# Sulfate adenylyltransferase and a small helical binder, one mutation at a time

The target is sulfate adenylyltransferase from Pseudomonadota, possibly a single domain of it.

Target sequence: MASFVLDSSRVCTGSIVIEESTLRARTIKQLFFVWLILAVSITTAGNSGFPPEFLDNIASQFGQRAKQRIIDWQQLIQESKGDSEWQTINAVNAFFNRIDFISDDRHWGQTDYWATPVEMLSTNGGDCEDFSIAKYFTLLELGVPDERLRITYVKALELNQAHMVLAYYETPESEPLILDNLINKIRSASQRSDLLPVYSFNGNNLWMSKERGQGRAIVGGSQRINLWRDLNIRMKQEREGGSSYTAQDMAR

Starting binder, the first parent sequence: MKEEYLRIIEEFKEEAQGAEELDELFDIFFKYYDEIEELAGDDEEADDYLEMLFNAFLDRVDELFQ

Modelled complex:
């Protein structure tokens, strides 16, 4: 575990890559909308996601089954485009709930670690945070707006344990549907009285959840959460061909 | 009222240092949240102190995750 902290190349590389990609992202953001339209037209043939060399690296580091899980994940995304939101949240929930539940200590070698979807799928394991995060990013890629999603920390009352679930809101005022790795059936919040919300977040927002309805928005938003910031850095590195190698070092 | 809210927040910080698990910390947070709400009644200033309490809670969560 101390060697994970001493793996400063993850942190330093992430920071450097962020600044470099920020410079390129500034130029790309100005042209990104045009590129996205063209890219969608070109890639509608059903083969998308990661380059072959990225997938080959996954296979060499984690095995051929890991590569296949990432291919299956990308195939899920492709096959779900055009589905209703209900069909989409069910398919995504079912896909990730097939992954093994493993505590952070035993899987990542840390008391807590928030994995990217690539890290989770490559190692075929994770705990409640990892499931909720993977579902969240997958739904975003499928076009579910961030404002309809809240990653939510709860107290699971019967287990007397902290737990994390993904809440989906059809509208901002609606009762959310709860995607939970412990229960495959998606149920509404009122059907999950076994869960007591504590706080929730999404891409930029943070809410203190209490019995007063939708919760109170917190100044500073979700960037207040260190693990969320670190995760988003690794997500960006992965899209830019960055290193899932550090996930292998931590998956022990 | 200000002094009483701040005292409750300091008591939270002291008790929260003893929490070894996240679920314990949740229980402690709810206890002091409810204490501020009971004291406040209709006092709108209490919302600022509830946010202060929540930020202290998140600081402790960060320490537990280290």
């Amino acid at each position: 575990m101390a060697s994970f902290v001493l793996d400063s190349s993850r942190v330093c590389t992430g920071s450097i890559v962020i600044e470099e990609s920020t410079l390129r992202a500034r130029t790309i953001k100005q042209l990104f909308f045009v590129w996205l339209i063209l890219a969608v037209s070109i890639t509608t043939a059903g083969n998308s996601g990661f380059p072959p060399e990225f997938l080959d690296n996954i296979a060499s580091q984690f095995g051929q089954r890991a590569k296949q899980r990432i291919i299956d994940w990308q195939q899920l995304i492709q096959e779900s485009k055009g589905d209703s939101e209900w069909q989409t949240i069910n398919a995504v929930n079912a896909f990730f709930n097939r992954i093994d539940f493993i505590s952070d200590d035993r899987h990542w070698g840390q008391t807590d670690y928030w994995a990217t979807p690539v890290e989770m799928l490559s190692t075929n394991g994770g705990d409640c945070e990892d499931f909720s995060i993977a579902k969240y990013f997958t739904l975003l890629e499928l076009g579910v707006p961030d404002e309809r999603l809240r990653i939510t920390y709860v107290k699971a009352l019967e287990l007397n344990q902290a737990h994390m679930v993904l809440a989906y809101y059809e509208t901002p005022e609606s009762e959310p549907l709860i995607l939970d790795n412990l229960i495959n059936k998606i149920r509404s919040a009122s059907q999950r009285s076994d869960l007591l919300p504590v706080y929730s977040f999404n891409g930029n927002n943070l809410w203190m959840s209490k019995e007063r309805g939708q919760g109170r928005a917190i100044v500073g938003g979700s960037q207040r959460i260190n693990l969320w910031r670190d995760l988003n850095i690794r997500m960006k590195q992965e899209r830019e061909g960055g290193s899932s190698y550090t996930a292998q070092d931590m998956a022990r | 009222m200000k002094e009483e809210y701040l005292r409750i927040i300091e008591e939270f910080k002291e008790e929260a240092q003893g929490a070894e698990e996240l679920d314990e910390l949740f229980d402690i947070f709810f206890k002091y949240y409810d204490e501020i709400e009971e004291l406040a009644g209709d006092d709108e200033e209490a919302d600022d102190y509830l946010e202060m309490l929540f930020n202290a809670f998140l600081d402790r969560v960060d320490e537990l995750f280290q």

Every structure and every outcome here is computed, not measured, so experiments could show different effects on binding.

## D47V

How does binding shift, if at all, when D47 on the binder's helix 3 becomes valine? It shifts sharply downward, by prediction, and the parent sequence stays. In the parent, D47 forms a salt bridge with the target's R216, a loop residue, and its backbone hydrogen-bonds there too. With V47 the model no longer settles on a placement it trusts. Valine has no charge to offer an arginine, which may contribute, though one mutation can't show that this is the whole story.

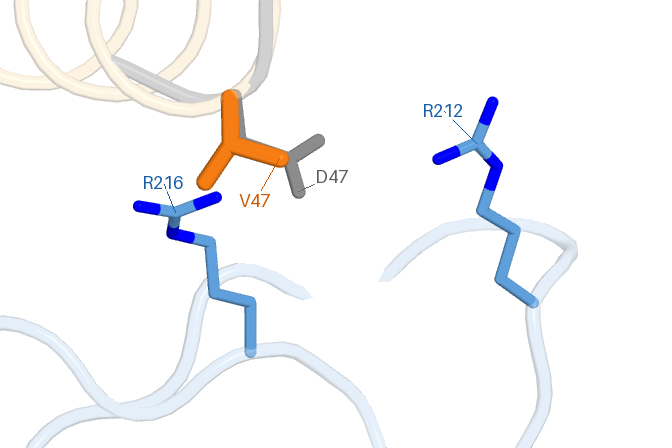
D47V laid onto the earlier design's pose, with the old side chain in gray, the new one in orange and target residues R212 and R216 in blue. In every panel, a dashed line is a polar contact in that particular model; only those that persist from model to model count as bonds in the text.

## L58E

Is binding lost with L58E, further along helix 3? Yes, the model expects a severe decline, and the parent sequence is kept. L58 rests against the target's Y199, on a strand, and R224, on a helix. E58 leaves no dependable predicted pose. Could glutamate not pair with R224? On charge alone it might, but the likelier reading is that a charged group is a poor replacement for a greasy one beside Y199.

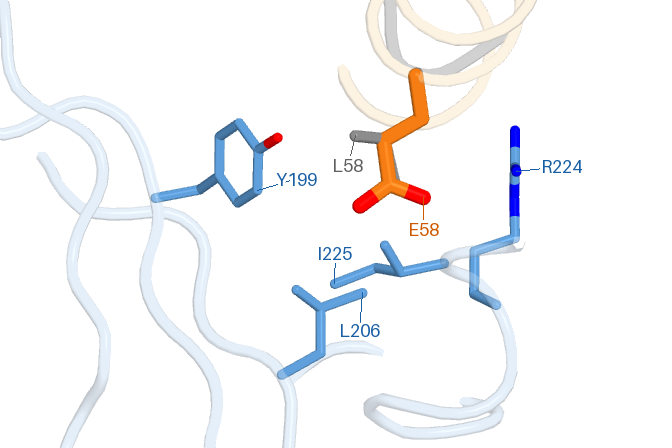
L58E laid onto the earlier design's pose, near target residues Y199, L206, R224 and I225.

## F54R

Is F54R harmful or helpful to the complex? Harmful, and strongly so in the prediction; the parent sequence doesn't change. F54, on helix 3, sits among the target's Y199, L206, M208 and I218, a largely nonpolar group. With R54, the modelled complex loses its reliable arrangement. Arginine is long and positively charged, and such a side chain probably pays a high price for entering greasy surroundings.

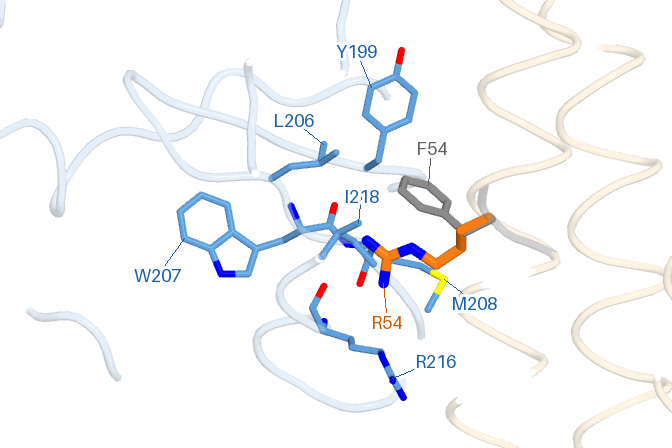
F54R laid onto the earlier design's pose, near target residues Y199, L206, W207, M208, R216 and I218.

## D59E

Does binding survive D59E intact, given that the charge is the same? No, it is predicted to weaken greatly, and the parent sequence remains. D59, on helix 3, makes a salt bridge with the target's R224. E59 could in principle do likewise, yet no trustworthy pose emerges. Glutamate is longer, so the fit may suffer, but the contacts don't really explain so large a loss.

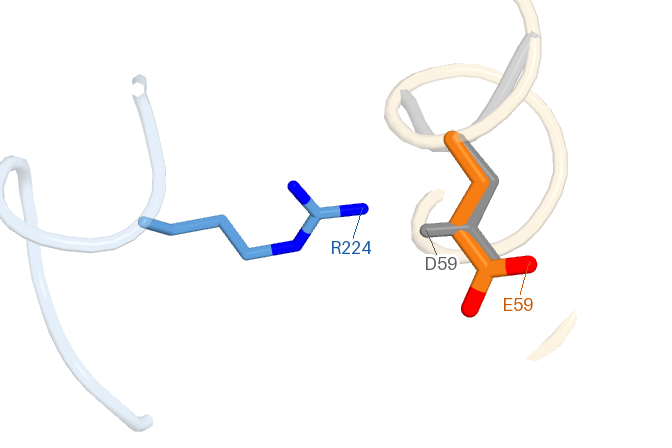
D59E laid onto the earlier design's pose, near target residue R224.

## F26L

Could F26L, on helix 2, give the binder a tighter hold on the target? No, the predicted hold is plainly looser, and the parent sequence carries on. F26 touches the target's Y153, V154, K155, A162 and V198; L26 keeps only A162 and V198. Leucine is smaller and lacks the aromatic ring, so it probably covers less of this patch.

Do new contacts make up for it? Binder residues D47 and D48 gain salt bridges with the target's K210 and R216, and the side chain of D23 hydrogen-bonds to the backbone of A162. But F29 loses M208, and F30 and Y33 both lose K210. Overall, the prediction still falls.

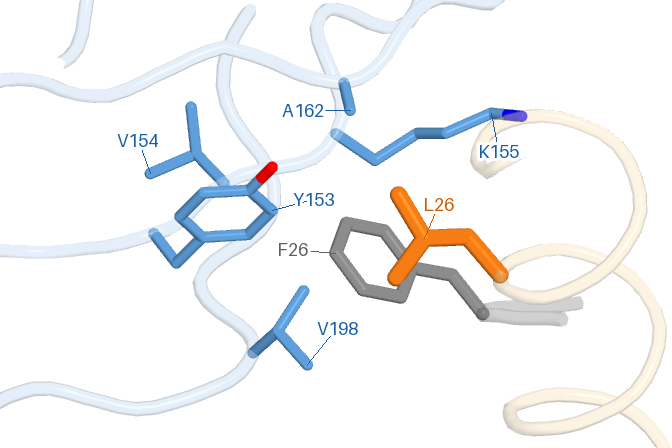
F26L with target residues Y153, V154, K155, A162 and V198.

## Q66M

How does binding shift with Q66M, at the binder's very last residue? It shifts far downward in the prediction, so the parent sequence holds its place. This one is a puzzle. Q66 lies in a loop and has no steady contact with the target, yet with M66 the model can't commit to a pose. Nothing in the contacts explains it, and it is better to say so than to invent a reason.

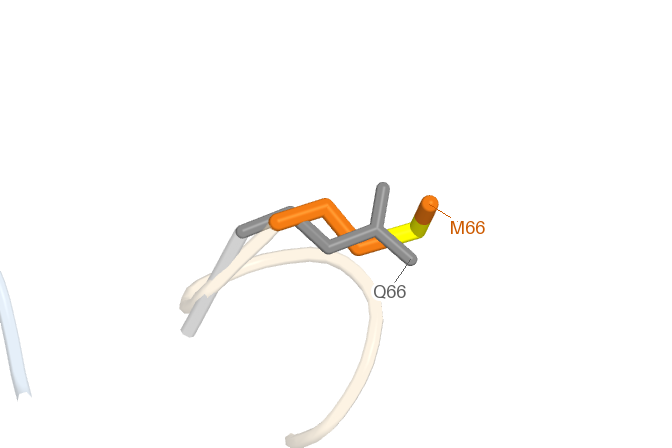
Q66M laid onto the earlier design's pose, with no target residue close enough to be drawn.

## F54Y

Back to position 54: is binding lost with F54Y, which keeps the aromatic ring? Yes, the predicted decline is large, and the parent sequence is unchanged. F54 meets Y199, L206, M208 and I218 of the target, and Y54 yields no placement the model can stand behind. Tyrosine adds a polar hydroxyl to the ring, and this nonpolar setting may have no good use for it.

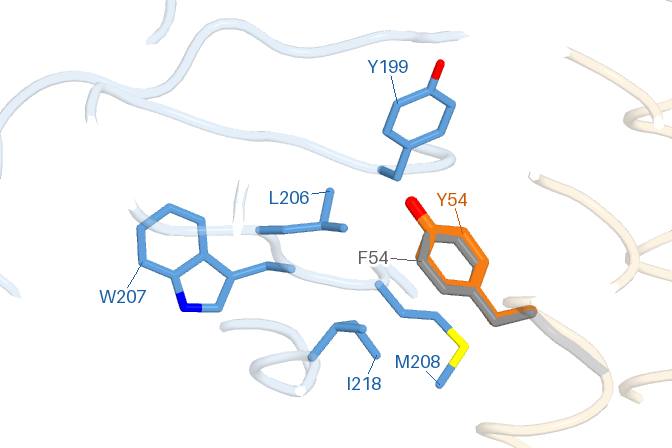
F54Y laid onto the earlier design's pose, near target residues Y199, L206, W207, M208 and I218.

## F54W

And F54W, aromatic but bigger: harmful or helpful? Harmful, again by a wide margin in the model, and the parent sequence stays. The same four target residues surround F54, and W54 gives no secure pose among them. Tryptophan's extra bulk is a plausible cause, as the space that holds a phenylalanine may not admit a larger ring system.

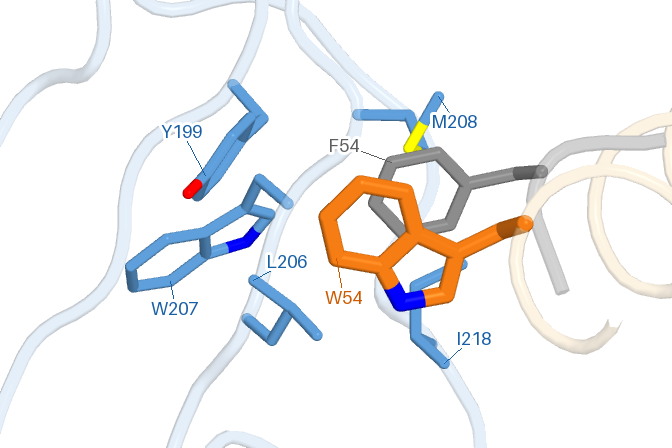
F54W with target residues Y199, L206, W207, M208 and I218.

## F65Q

Does binding survive F65Q, near the end of helix 3? Yes, and it is predicted to improve, so F65Q is carried forward into a new parent sequence. F65 lies against the target's D112, in a loop, and L227, on a helix. Q65 keeps both contacts and adds a hydrogen bond to Y153, on a strand. Glutamine's polarity probably helps here: it can bond with a polar partner where phenylalanine's side chain can't.

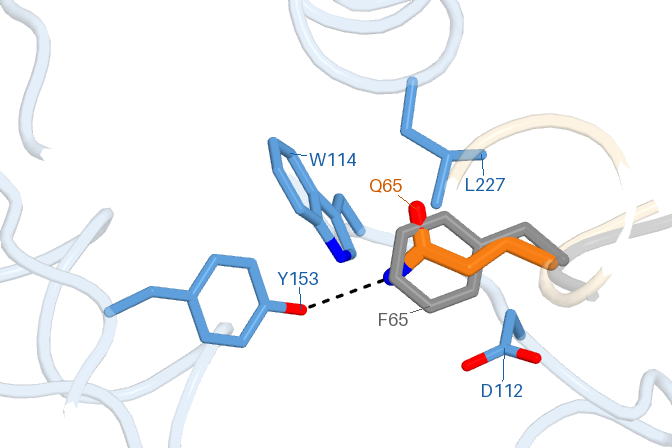
F65Q with target residues D112, W114, Y153 and L227.

## D47E

Now on the new parent, could D47E give a tighter hold? No, the hold is expected to stay about the same, and the mutation isn't carried forward. In this parent, D47 is modelled with a backbone hydrogen bond to the target's R216. E47 has a salt bridge to that arginine instead, and the binder's D27 gains contact with K155. Glutamate keeps the negative charge, which may be why R216 remains engaged.

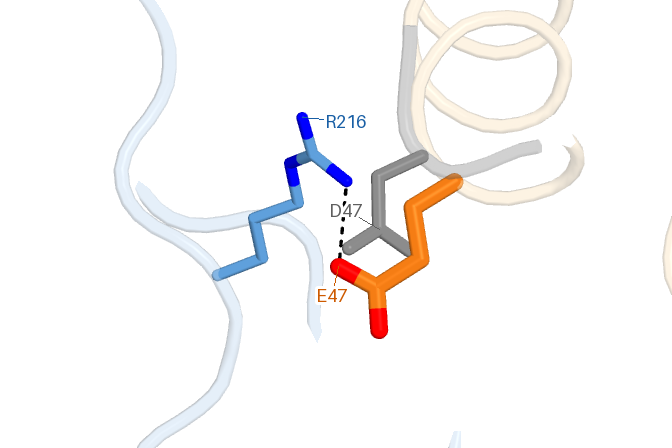
D47E with target residue R216.

## F30I

How does binding shift with F30I, on helix 2? It hardly shifts in the prediction, and the parent sequence is retained. F30 touches L196 and V198 on the target's strands; I30, smaller and not aromatic, keeps only L196.

Other changes run both ways. The binder's D23 gains a backbone hydrogen bond to K155 and a side-chain one to the backbone of A162. Meanwhile F26 loses K155, F29 loses M208, and Q65 loses its hydrogen bond to Y153. Perhaps gains and losses roughly cancel.

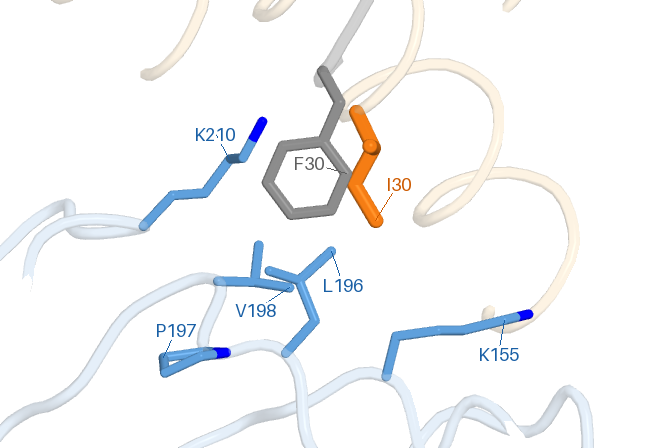
F30I with target residues K155, L196, P197, V198 and K210.

## F54Y on the current parent

With Q65 now in place, is binding still lost with F54Y? Yes, the predicted drop is again large, and the parent sequence stays. F54 has the same neighbors as before, Y199, L206, M208 and I218 of the target, and Y54 again leaves the model without a firm pose. The added hydroxyl remains the simplest suspect, and the change at 65 doesn't rescue it.

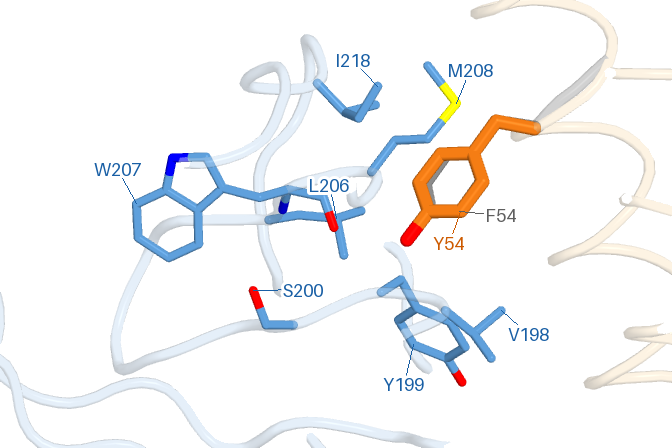
F54Y laid onto the earlier design's pose, near target residues V198, Y199, S200, L206, W207, M208 and I218.

## D47L

Is D47L harmful or helpful? Neither; it is modelled as roughly neutral, and the parent sequence doesn't change. The backbone hydrogen bond from D47 to the target's R216 goes, and L47 makes only glancing contact with that arginine, while the binder's D27 gains contact with K155. So is a negative charge essential at 47? Apparently not. Why leucine is tolerated when valine did so badly is not clear from the contacts, and the valine was tried on a different parent.

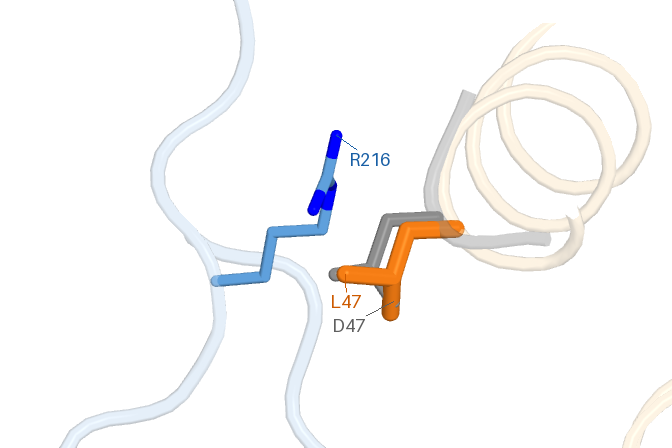
D47L with target residue R216.

## D23N

Does binding survive D23N, near the start of helix 2? Yes, and it is predicted to get better, so D23N joins F65Q in the parent sequence. D23 touches the target's N160 and Q161, both on strands. N23 keeps those contacts and adds side-chain hydrogen bonds to K155, to N160 and to the backbone of N160. A neutral, polar amide seems to suit these polar neighbors.

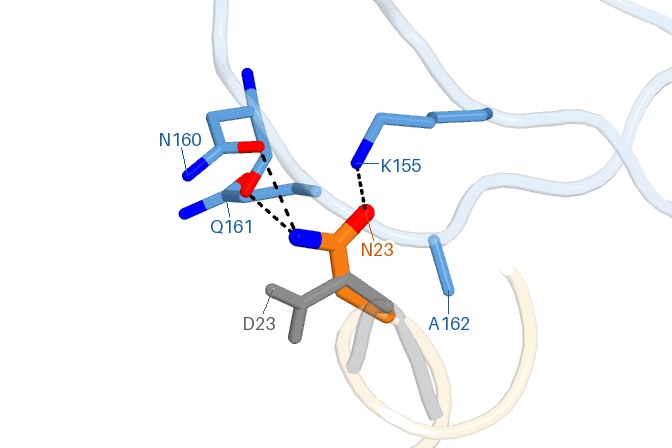
D23N with target residues K155, N160, Q161 and A162.

## F26E

Could F26E give a tighter hold, with the target's K155 so close by? No, the computed hold is much looser, and the parent sequence is kept. F26 covers Y153, V154, A162 and V198; E26 keeps only V198 and gains no contact with K155. The binder's D48 picks up a salt bridge with R216, but Q65 loses its hydrogen bond to Y153. A charged side chain is probably a poor stand-in for an aromatic one on this mostly nonpolar patch.

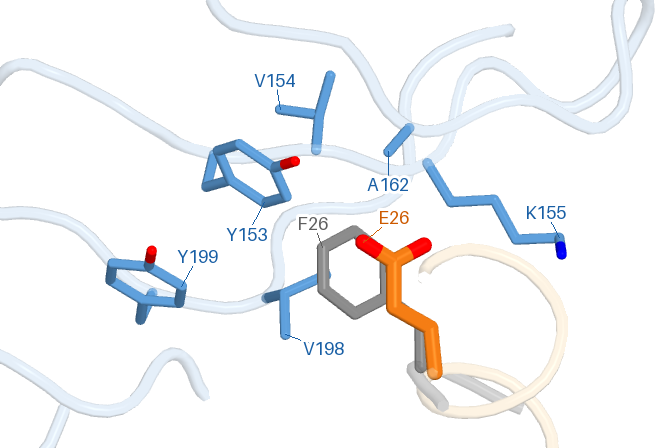
F26E with target residues Y153, V154, K155, A162, V198 and Y199.

## Q65I

How does binding shift when Q65 becomes isoleucine? It shifts downward, plainly, in the prediction, and the parent sequence stands. I65 still touches the target's D112 and L227, but the hydrogen bond to Y153 is gone. Isoleucine has no polar group to make it, which is the likely reason, and one that agrees with the earlier gain from F65Q.

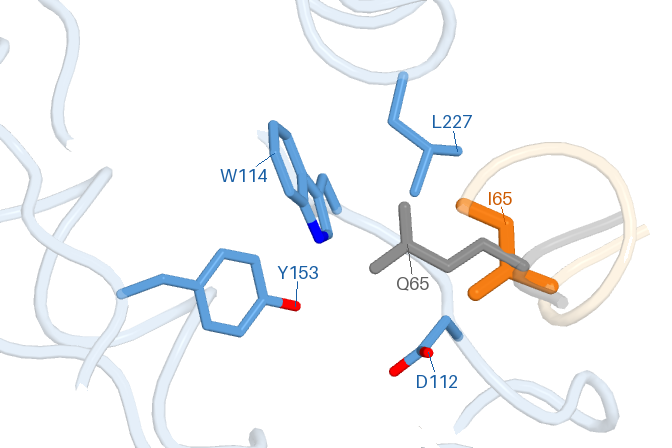
Q65I with target residues D112, W114, Y153 and L227.

## The design that comes out on top

Which sequence leads after this last round? The starting binder with F65Q and D23N, which is predicted to be far better than the start, with a confident modelled interface.

Final binder: MKEEYLRIIEEFKEEAQGAEELNELFDIFFKYYDEIEELAGDDEEADDYLEMLFNAFLDRVDELQQ

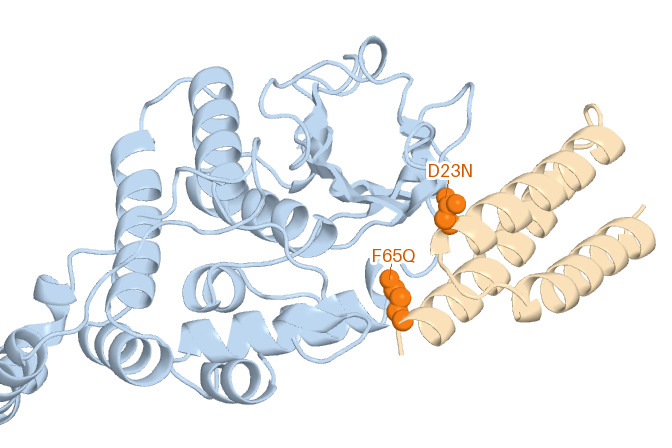
The whole final complex, with the target in pale blue, the binder in pale orange and the side chains that differ from the start as orange spheres.

## What does this target want from a binder?

The predictions favor two helices that place nonpolar side chains on the target's strands and polar ones around the edges.

Where is the model least forgiving? At 54, phenylalanine is favored beside Y199, L206, M208 and I218; arginine, tyrosine and tryptophan all fail badly. At 26, a large aromatic is favored: leucine is worse and glutamate much worse. At 58, leucine is favored over glutamate. Position 30 is more relaxed, since isoleucine does about as well as phenylalanine.

Where does polarity pay? At 65, glutamine is favored for reaching Y153, over both phenylalanine and isoleucine. At 23, asparagine is favored over aspartate, near K155 and N160.

What stays uncertain? At 47, facing R216, aspartate, glutamate and leucine come out alike, while valine, tried only on the first parent, does not. D59 and Q66 each look sensitive to the one mutation tried there, for reasons the contacts don't settle, so the cautious choice is to leave both alone.